Biochemist: The target is the Mop domain of ModC, a molybdenum import ATP-binding protein from Rhodospirillum rubrum: MVSVQNILAATILAIGEPEDGRLSVDLDAGPPGGPPCRLWASITARARHDLGLVPGLRVHALIKAMSLLRDE

The starting antibody Fv is: VH: QVQLVQSGAEVKKPGSSVKVSCKASGGTFDKYGYSWVRQAPGQGLEYLGYIIPAADLPRYNQKFKGRVTITADKSTSTAYMELSSLRSEDTAVYYCARGGSTFEPVGDLAYWGQGTMVTVSS VL: DVVMTQSPLSLPVTLGQPASISCRSSQSLLGGNGKTYLYWFQQRPGQSPRRLIYKASNRASGVPDRFSGSGSGTDFTLKISRVEAEDVGVYYCMQDIQSTATFGQGTKLEIK

In silico complex, binder last:
């Protein structure tokens, strides 16, 4: 269920090195065929592993929660 | 050994289209991003856009306003750039470039093709 | 668009002397992850461009240690500590922070 949170469709551009159990994730939330819209999120290393996150994967970013939802 | 091998030089008339290919080897094709950059004679570098084949996600420099189409074919490990409605000012060397790692597949242009000369003249 | 401005545009240098190239961006290149999205490329005559520096200060593999990058925010510098004959070419800065990447105009380095 979608709440009052902002949900943005995005593609993972890069995943950074772990720091204190967390990873930086570079995202592109721009419209298809249009200009890129780069965002940065922080996730746990466990979440990266459990969700199988890799560059090129499409996700949904929950801006308020700093969470990612895998489309596939 | 990463290699990006581009298609050969082309001579085109104004108003036509050109499609340049970039065949990648030395890695898993769809794990990286592929960018296109051009250079007019005696001029600097101009970025056209990129594609992430795994996501089928092209992004374009808005200066070209729908004239550029960037695609990829995973089965042949080949990226393509098509420029339509050609003008004489589109005469340039067109380069493809690949990102440096699977963790940063776009934006750092680590590997470059040899370039493809496209000449637009009547 | 993020505008990248290089200076000088022409740089004659005596062999063995240092060289310095400046690049300024119209907006900050600092990402939300603390990294700086600034790159330097070298293009020798008749060749494709070659990456020298990524993320402002990291030398690419195979690049001699006489090349160094520095700067933050909007002001960046590429330095060559002792210029060699093979360093002749055009040097470009580039950004890819949030829009389509853009390049500086290029700086032509020549041996005088």
């Amino acid at each position: 269920m979608v709440s009052v949170q902002n949900i943005l469709a995005a593609t993972i551009l890069a995943i950074g090195e772990p720091e204190d159990g967390r990873l930086s994730v570079d995202l592109d939330a721009g419209p298809p065929g249009g200009p890129p819209c780069r965002l940065w999120a922080s996730i746990t290393a466990r979440a990266r592993h459990d969700l199988g996150l890799v560059p090129g994967l499409r996700v949904h970013a929950l801006i308020k929660a700093m969470s990612l939802l895998r489309d596939e | 050994q990463v290699q990006l091998v581009q298609s050969g030089a082309e001579v085109k008339k104004p108003g036509s289209s050109v499609k340049v290919s970039c065949k990648a080897s030395g890695g898993t094709f769809d794990k990286y991003g592929y960018s296109w950059v051009r250079q007019a004679p005696g001029q600097g570098l101009e970025y056209l856009g990129y594609i992430i084949p795994a996501a089928d996600l092209p992004r374009y420099n808005q200066k070209f306003k729908g004239r550029v189409t960037i695609t990829a074919d995973k089965s042949t490990s080949t990226a393509y750039m098509e420029l339509s409605s050609l003008r004489s000012e589109d005469t340039a060397v067109y380069y493809c470039a690949r990102g440096g790692s699977t963790f940063e597949p776009v934006g750092d242009l680590a590997y470059w093709g040899q370039g493809t000369m496209v000449t637009v003249s009547s | 668009d993020v505008v990248m401005t290089q200076s000088p545009l022409s740089l004659p240098v005596t062999l063995g002397q240092p060289a310095s190239i400046s690049c300024r961006s119209s907006q900050s290149l600092l990402g939300g992850n603390g990294k700086t999205y600034l790159y330097w490329f070298q293009q020798r005559p008749g060749q494709s461009p070659r990456r020298l520096i990524y993320k402002a200060s990291n030398r690419a593999s195979g690049v001699p240690d006489r090349f160094s990058g520095s700067g933050s925010g909007t002001d960046f510098t590429l330095k060559i500590s002792r210029v060699e004959a093979e360093d002749v070419g055009v040097y470009y800065c580039m950004q890819d922070i949030q829009s389509t990447a853009t390049f500086g105009q290029g700086t032509k380095l020549e041996i005088k």

Where do they meet?

Structural biologist: Around target strand residues T11 to I15, S24, D26, D28, R38 and W40, plus the G30 to P36 loop and V54 to R58. All structures and binding effects here are computed, not measured. Numbering runs sequentially along each chain; antibody residues carry VH or VL, and unprefixed residues are the target's.

Biochemist: VH F103 rests on I15, and their backbones hydrogen-bond. What's the predicted verdict on VH F103M?

Structural biologist: Favorable: stronger predicted binding, making this the incumbent, our best so far and the base for new replacements. Methionine keeps both contacts and adds P55, perhaps because a flexible hydrophobic chain fits better than a ring.

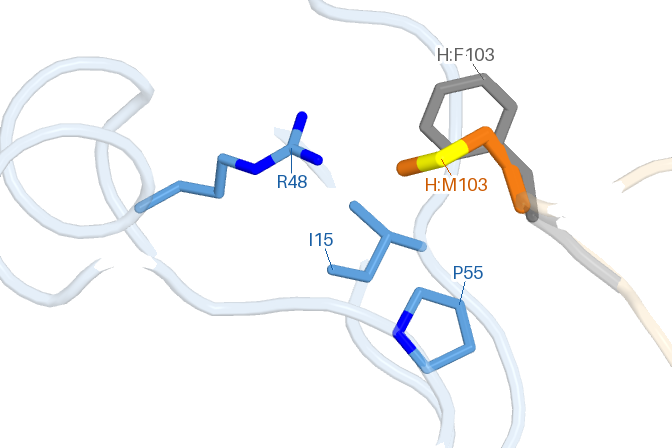
VH F103M near I15, R48 and P55, with the old side chain gray, the new orange and target residues blue. In every panel, a dashed line is a polar contact in that particular model; only those that persist from model to model count as bonds in the text.

Biochemist: VH A55 touches G56, VL G31 grazes W40, and VL Y37 hydrogen-bonds to D26, R38 and W40. Would VH A55L, VL G31W and VL Y37W give me a better binder?

Structural biologist: No, a far worse one is predicted. No reliable pose emerges to explain it, though losing the tyrosine hydroxyl may contribute.

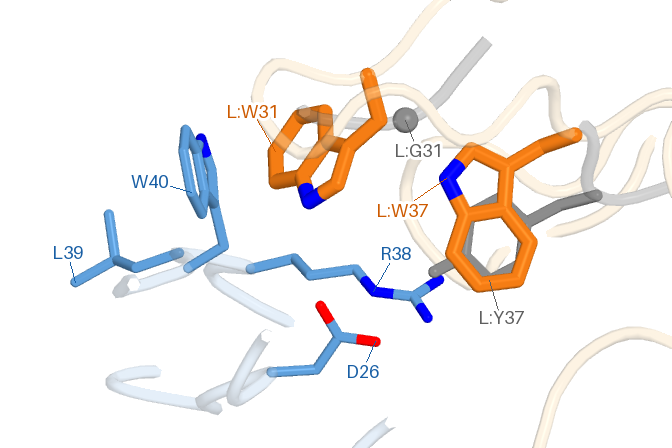
VL Y37W and VL G31W near D26, R38 and W40.

Biochemist: VH L57 touches T11, and VH E104 touches A14 near like-charged D26. Do VH L57Q and VH E104L, with VL Y37Q at that hydrogen-bonding tyrosine, leave binding unchanged?

Structural biologist: No, predicted binding goes down. VH Q57 meets R58, VH L104 only brushes A14, and VL Q37 keeps just W40 packing. The lost hydrogen bonds may outweigh any relief of repulsion.

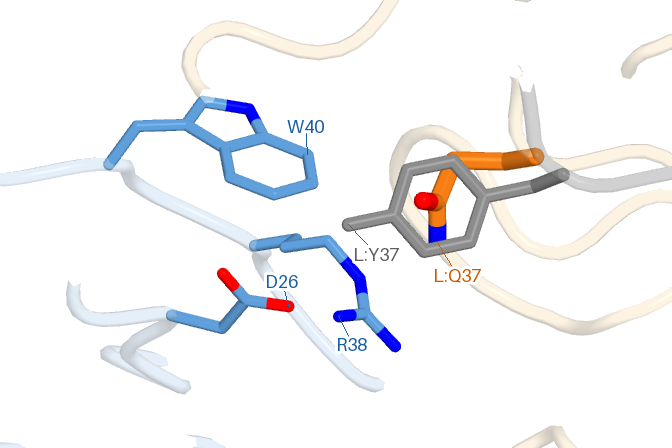
VL Y37Q near D26, R38 and W40.

Biochemist: VH A55, VH E104 and VH P105 contact G56, A14 and P55 respectively. Is binding preserved with VH A55Y, VH E104F and VH P105I?

Structural biologist: No, it's predicted to fall. Tyrosine bonds to the P55 backbone and isoleucine meets L13, but phenylalanine finds no lasting partner. VH M103 loses its backbone bond to I15, a plausible cost.

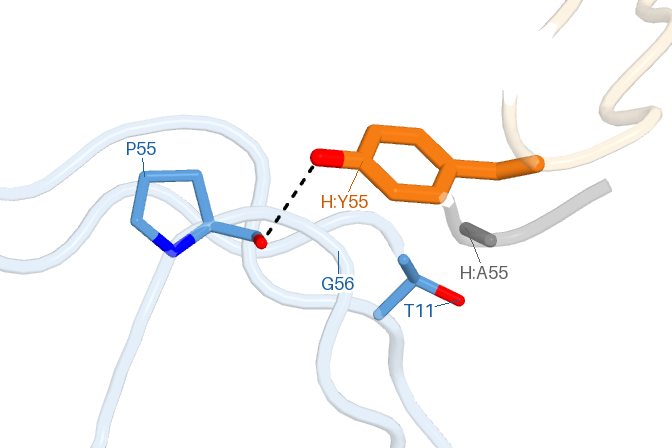
VH A55Y near T11, P55 and G56.

Biochemist: VH M103 holds I15 and P55, while VH G99 and VH L109 lack stable target contacts. Predict how VH G99A, VH M103L and VH L109F shift affinity.

Structural biologist: Downward; affinity likely drops sharply. Without a dependable pose, I can only suggest that the replacements disturb CDR-H3's shape.

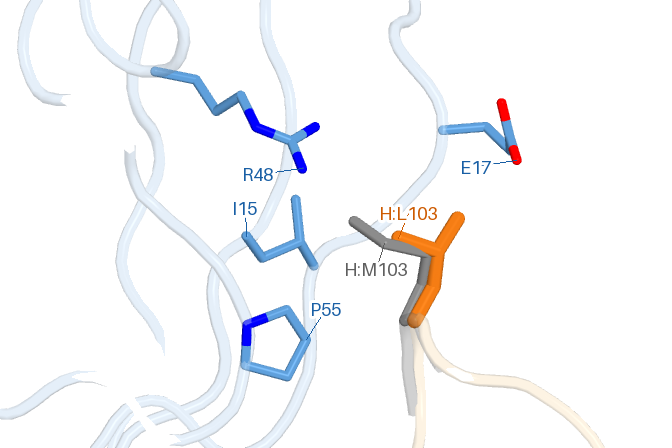
VH M103L near I15, R48 and P55.

Biochemist: VH Y50 grazes L13 and D28, VH P105 touches P55, and VL N33 touches W40. What's the verdict on VH Y50N, VH P105W and VL N33Q?

Structural biologist: Unfavorable: weaker predicted binding. Tryptophan bonds to the I12 and L13 backbone, and glutamine to that of E17 and S24. However, VH N50 disengages and VH M103 loses P55, which may offset those gains.

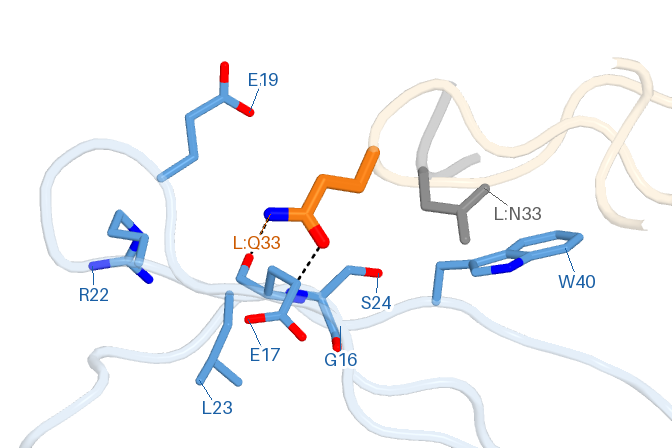
VL N33Q near E17, L23, S24 and W40.

Biochemist: VH T102 skims P55, VH P105 rests against it, and VL G31 skims W40. Would VH T102E, VH P105L and VL G31W give me a better binder?

Structural biologist: Yes, by prediction, and this becomes the incumbent. Glutamate stays peripheral. Leucine keeps P55 and bonds backbone to backbone with L13, plausibly using the amide hydrogen proline lacks. Tryptophan bonds to D26 and covers R38 to W40. Their contributions can't be separated.

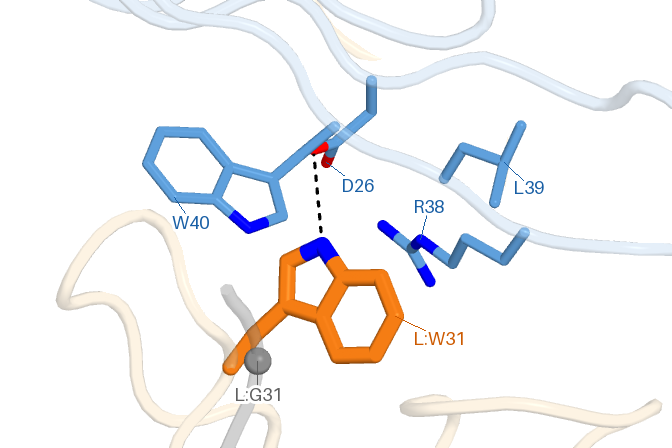
VL G31W near D26, R38, L39 and W40.

Biochemist: VH M103 holds I15 and P55, VL N33 contacts D26 and W40, and VL I97's backbone bonds to R38. Do VH M103W, VL N33Y and VL I97Y leave binding unchanged?

Structural biologist: Yes, essentially, in the prediction; the incumbent stays. VH W103 adds V54, while VL Y33 trades D26 for S24 and S42. The backbone bonds survive, which may explain why the bulk is tolerated.

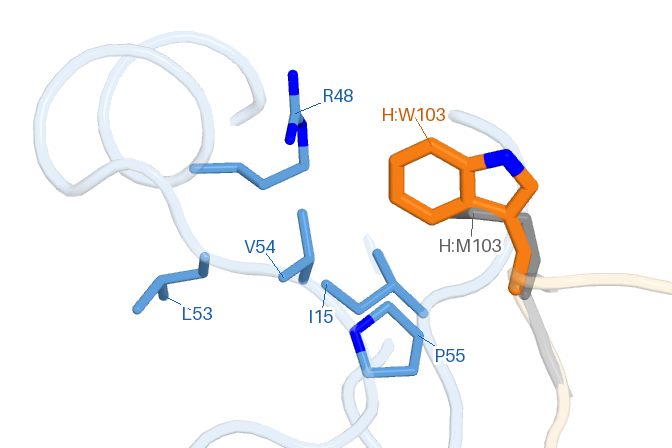
VH M103W near I15, V54 and P55.

Biochemist: VH G33 has no regular partner, VH A54 brushes G56, and VL W31 contacts D26 and R38 to W40. Is binding preserved with VH G33A, VH A54K and VL W31R?

Structural biologist: Preserved and slightly improved, as modelled, so this is the new incumbent. VH A33 remains unengaged, and lysine lies against G56 and L57. Arginine forms a salt bridge with D26, though near positive R38, which now pairs with VL D96. Either packing or charge pairing could help.

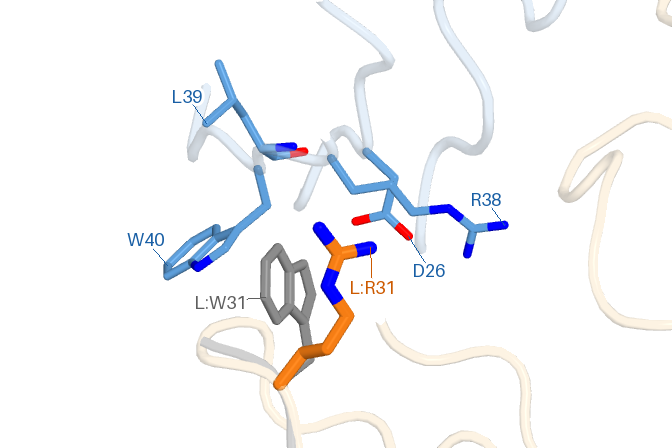
VL W31R near D26, R38 and W40.

Biochemist: VH I52 grazes T11, L13 and G56, VL R31 pairs with D26, and VL N33 grazes S24 and W40. Which way do VH I52T, VL R31W and VL N33R shift affinity?

Structural biologist: Downward; affinity likely drops. Threonine only brushes T11, tryptophan replaces the D26 salt bridge with packing, and VL R33 pairs with E19. VH L57 also loses T11, so a looser fit there may contribute.

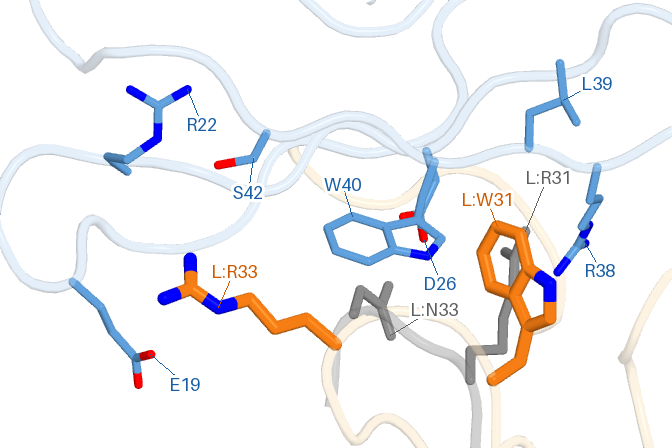
VL R31W and VL N33R near E19, D26 and W40.

Biochemist: VH A55's backbone bonds to R58, VH L105 holds L13 and P55, and VL K35 has no lasting contact. What's the verdict on VH A55W, VH L105I and VL K35Y?

Structural biologist: Unfavorable: much weaker predicted binding. Isoleucine keeps the L13 bond, and tyrosine hardly engages. Tryptophan reaches G56 and R58, but its bulk may displace neighbors: VH K54 loses G56 and L57, and VH L57 loses T11.

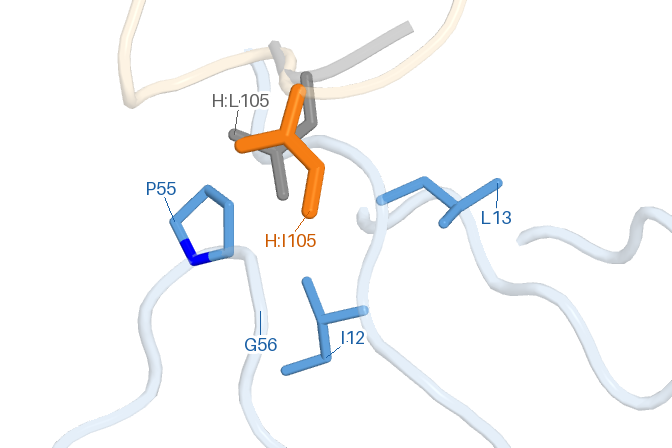
VH L105I near L13 and P55.

Biochemist: VH A55 bonds to R58, VH M103 holds I15 and P55, and VL D96 pairs with R38. Would VH A55P, VH M103D and VL D96A give me a better binder?

Structural biologist: No, a far worse one is expected. Proline packs but loses the R58 bond, aspartate keeps only the I15 backbone bond, and alanine releases R38. Lost hydrophobic packing and polar bonds could both matter.

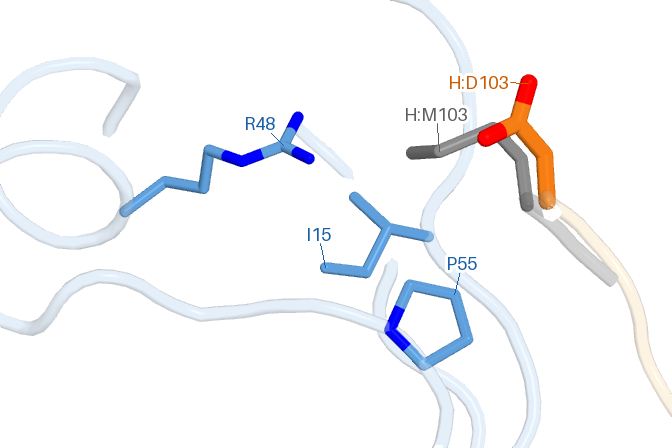
VH M103D near I15, R48 and P55.

Biochemist: VL K35 lacks a stable target partner. Does VL K35N leave binding unchanged?

Structural biologist: Yes, predicted binding is about the same, and the incumbent stays. Asparagine finds no partner either, suggesting this position contributes little.

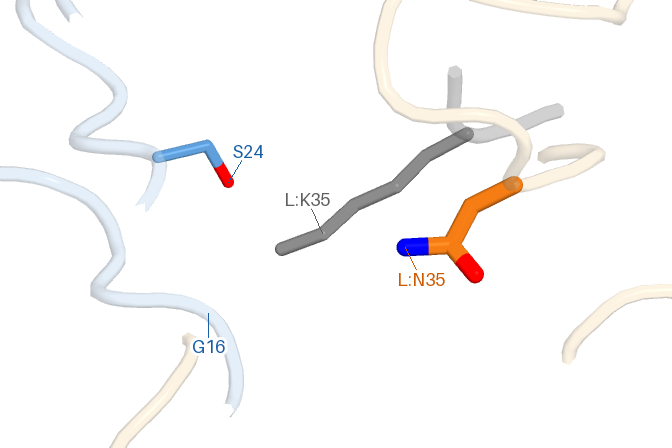
VL K35N near G16 and S24.

Biochemist: VH Y50 skims D28, P36 and R38, VH L105 holds L13 and P55, and VL N33 skims S24 and W40. Is binding preserved with VH Y50N, VH L105N and VL N33Y?

Structural biologist: No, it's greatly reduced in the prediction. VL Y33 gains packing, but VH N50 disengages, and VH N105 bonds to L13 while losing P55. Small polar residues may leave these nonpolar surfaces poorly covered.

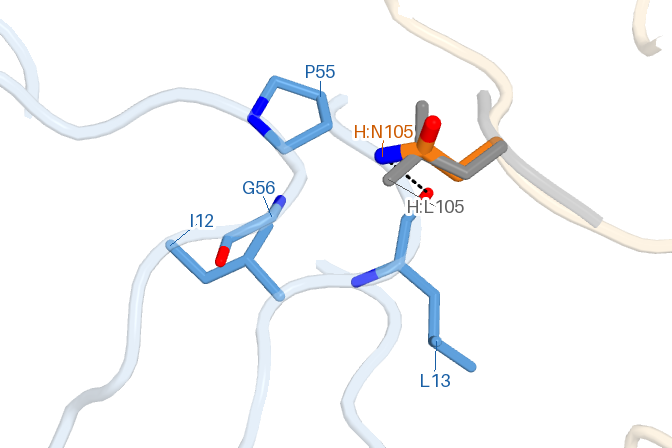
VH L105N near L13 and P55.

Biochemist: VH R59 pairs with D28 and bonds to the G30, P31 and G34 backbone. VH M103 holds I15 and P55, and VL T100 grazes P36. Predict how VH R59Y, VH M103L and VL T100L shift affinity.

Structural biologist: Downward; affinity likely drops steeply. Tyrosine contacts D28 and P36 without the salt bridge or loop bonds, VH L103 keeps only its backbone bond, and VL L100 disengages. Losing arginine's network probably hurts, but VH M103L also appeared in an earlier steep drop.

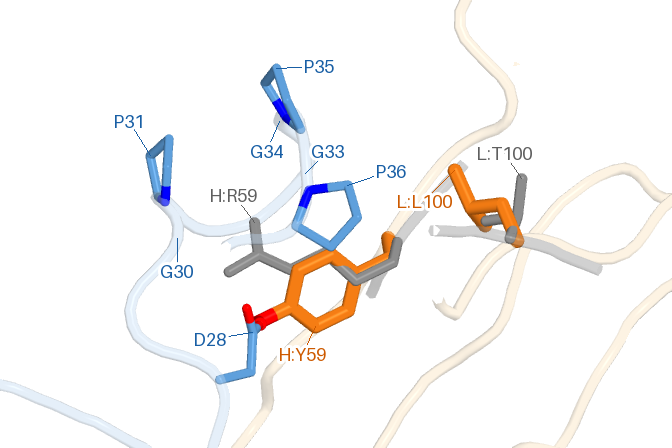
VH R59Y and VL T100L near D28, G30, P31 and P36.

Biochemist: Back to the unpartnered VL K35: what's the verdict on VL K35Y alone?

Structural biologist: Indifferent: no real predicted change, so the incumbent stays. Tyrosine merely brushes E17. The earlier loss with this replacement therefore probably involved VH A55W, VH L105I or both.

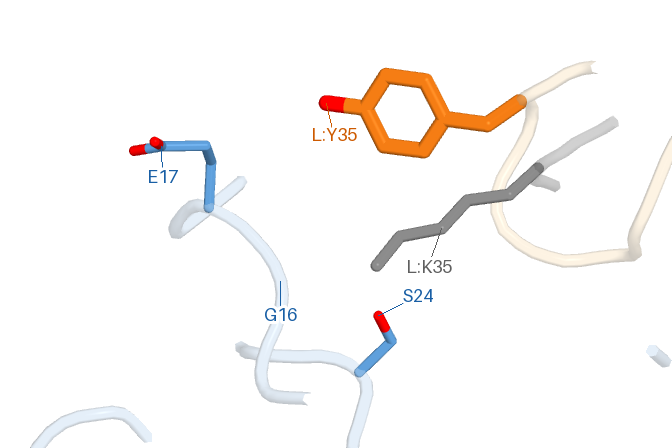
VL K35Y near G16, E17 and S24.

Biochemist: VL R31 pairs with D26 beside R38. Would VL R31G give me a better binder?

Structural biologist: No, an equivalent one is predicted, and arginine stays. Glycine only grazes W40, while VL Y37 and VL I97 gain contacts there. Those, and less repulsion from R38, may compensate for the salt bridge.

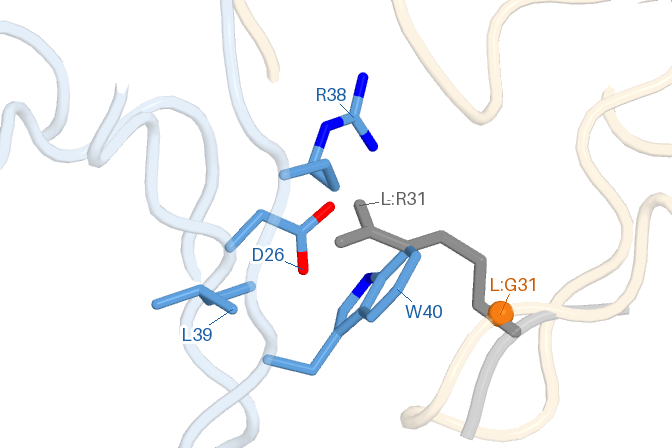
VL R31G near D26, R38 and W40.

Biochemist: VH P58 lacks lasting contacts, VH E102 skims P55, and VH M103 holds I15 and P55. Do VH P58V, VH E102T and VH M103E leave binding unchanged?

Structural biologist: No, predicted binding goes down. Valine and threonine hardly engage. Glutamate keeps the backbone bond and pairs with R48, but that apparently can't repay the lost packing against I15 and P55.

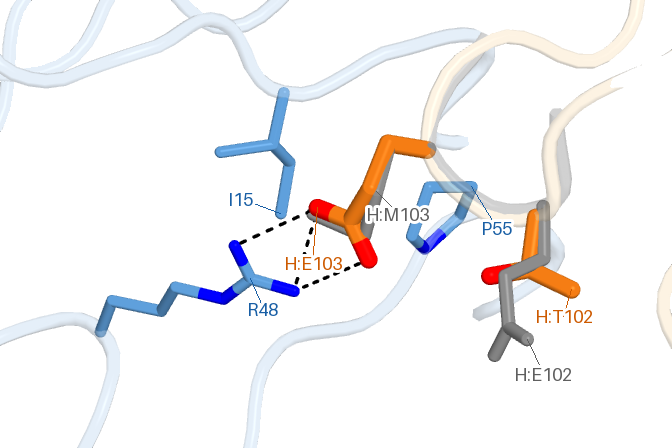
VH M103E and VH E102T near I15, R48 and P55.

Biochemist: Which variant is best overall?

Structural biologist: The one carrying VH G33A, VH A54K, VH T102E, VH F103M, VH P105L and VL G31R: VH: QVQLVQSGAEVKKPGSSVKVSCKASGGTFDKYAYSWVRQAPGQGLEYLGYIIPKADLPRYNQKFKGRVTITADKSTSTAYMELSSLRSEDTAVYYCARGGSEMELVGDLAYWGQGTMVTVSS VL: DVVMTQSPLSLPVTLGQPASISCRSSQSLLRGNGKTYLYWFQQRPGQSPRRLIYKASNRASGVPDRFSGSGSGTDFTLKISRVEAEDVGVYYCMQDIQSTATFGQGTKLEIK

It is predicted to bind far better than the start, with moderate confidence in the interface.

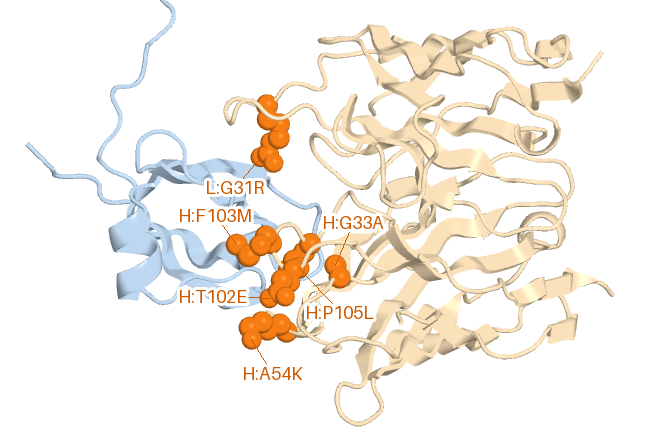
The final complex, with the target pale blue, the binder pale orange and side chains that differ from the start as orange spheres.

Biochemist: So what does this target want?

Structural biologist: The predictions favor a CDR-H3 that bonds to the L13 and I15 backbone while laying hydrophobic side chains against I15 and P55. Methionine at VH 103 is the only gain isolated by a single replacement; leucine at VH 105 is supported in combination.

They also favor keeping arginine at VH 59 for D28 and the adjoining loop, aspartate at VL 96 for R38, and tyrosine at VL 37. VH K54 and VH L57 supply packing around a small VH A55. VL 35 tolerates asparagine or tyrosine, and VL 31 does about as well with glycine as with arginine.

They disfavor acids or leucine at VH 103, bulk or proline at VH 55, and asparagine at VH 50 or VH 105, though these warnings all come from combined replacements. New contacts often fail to compensate for disturbing the existing ones.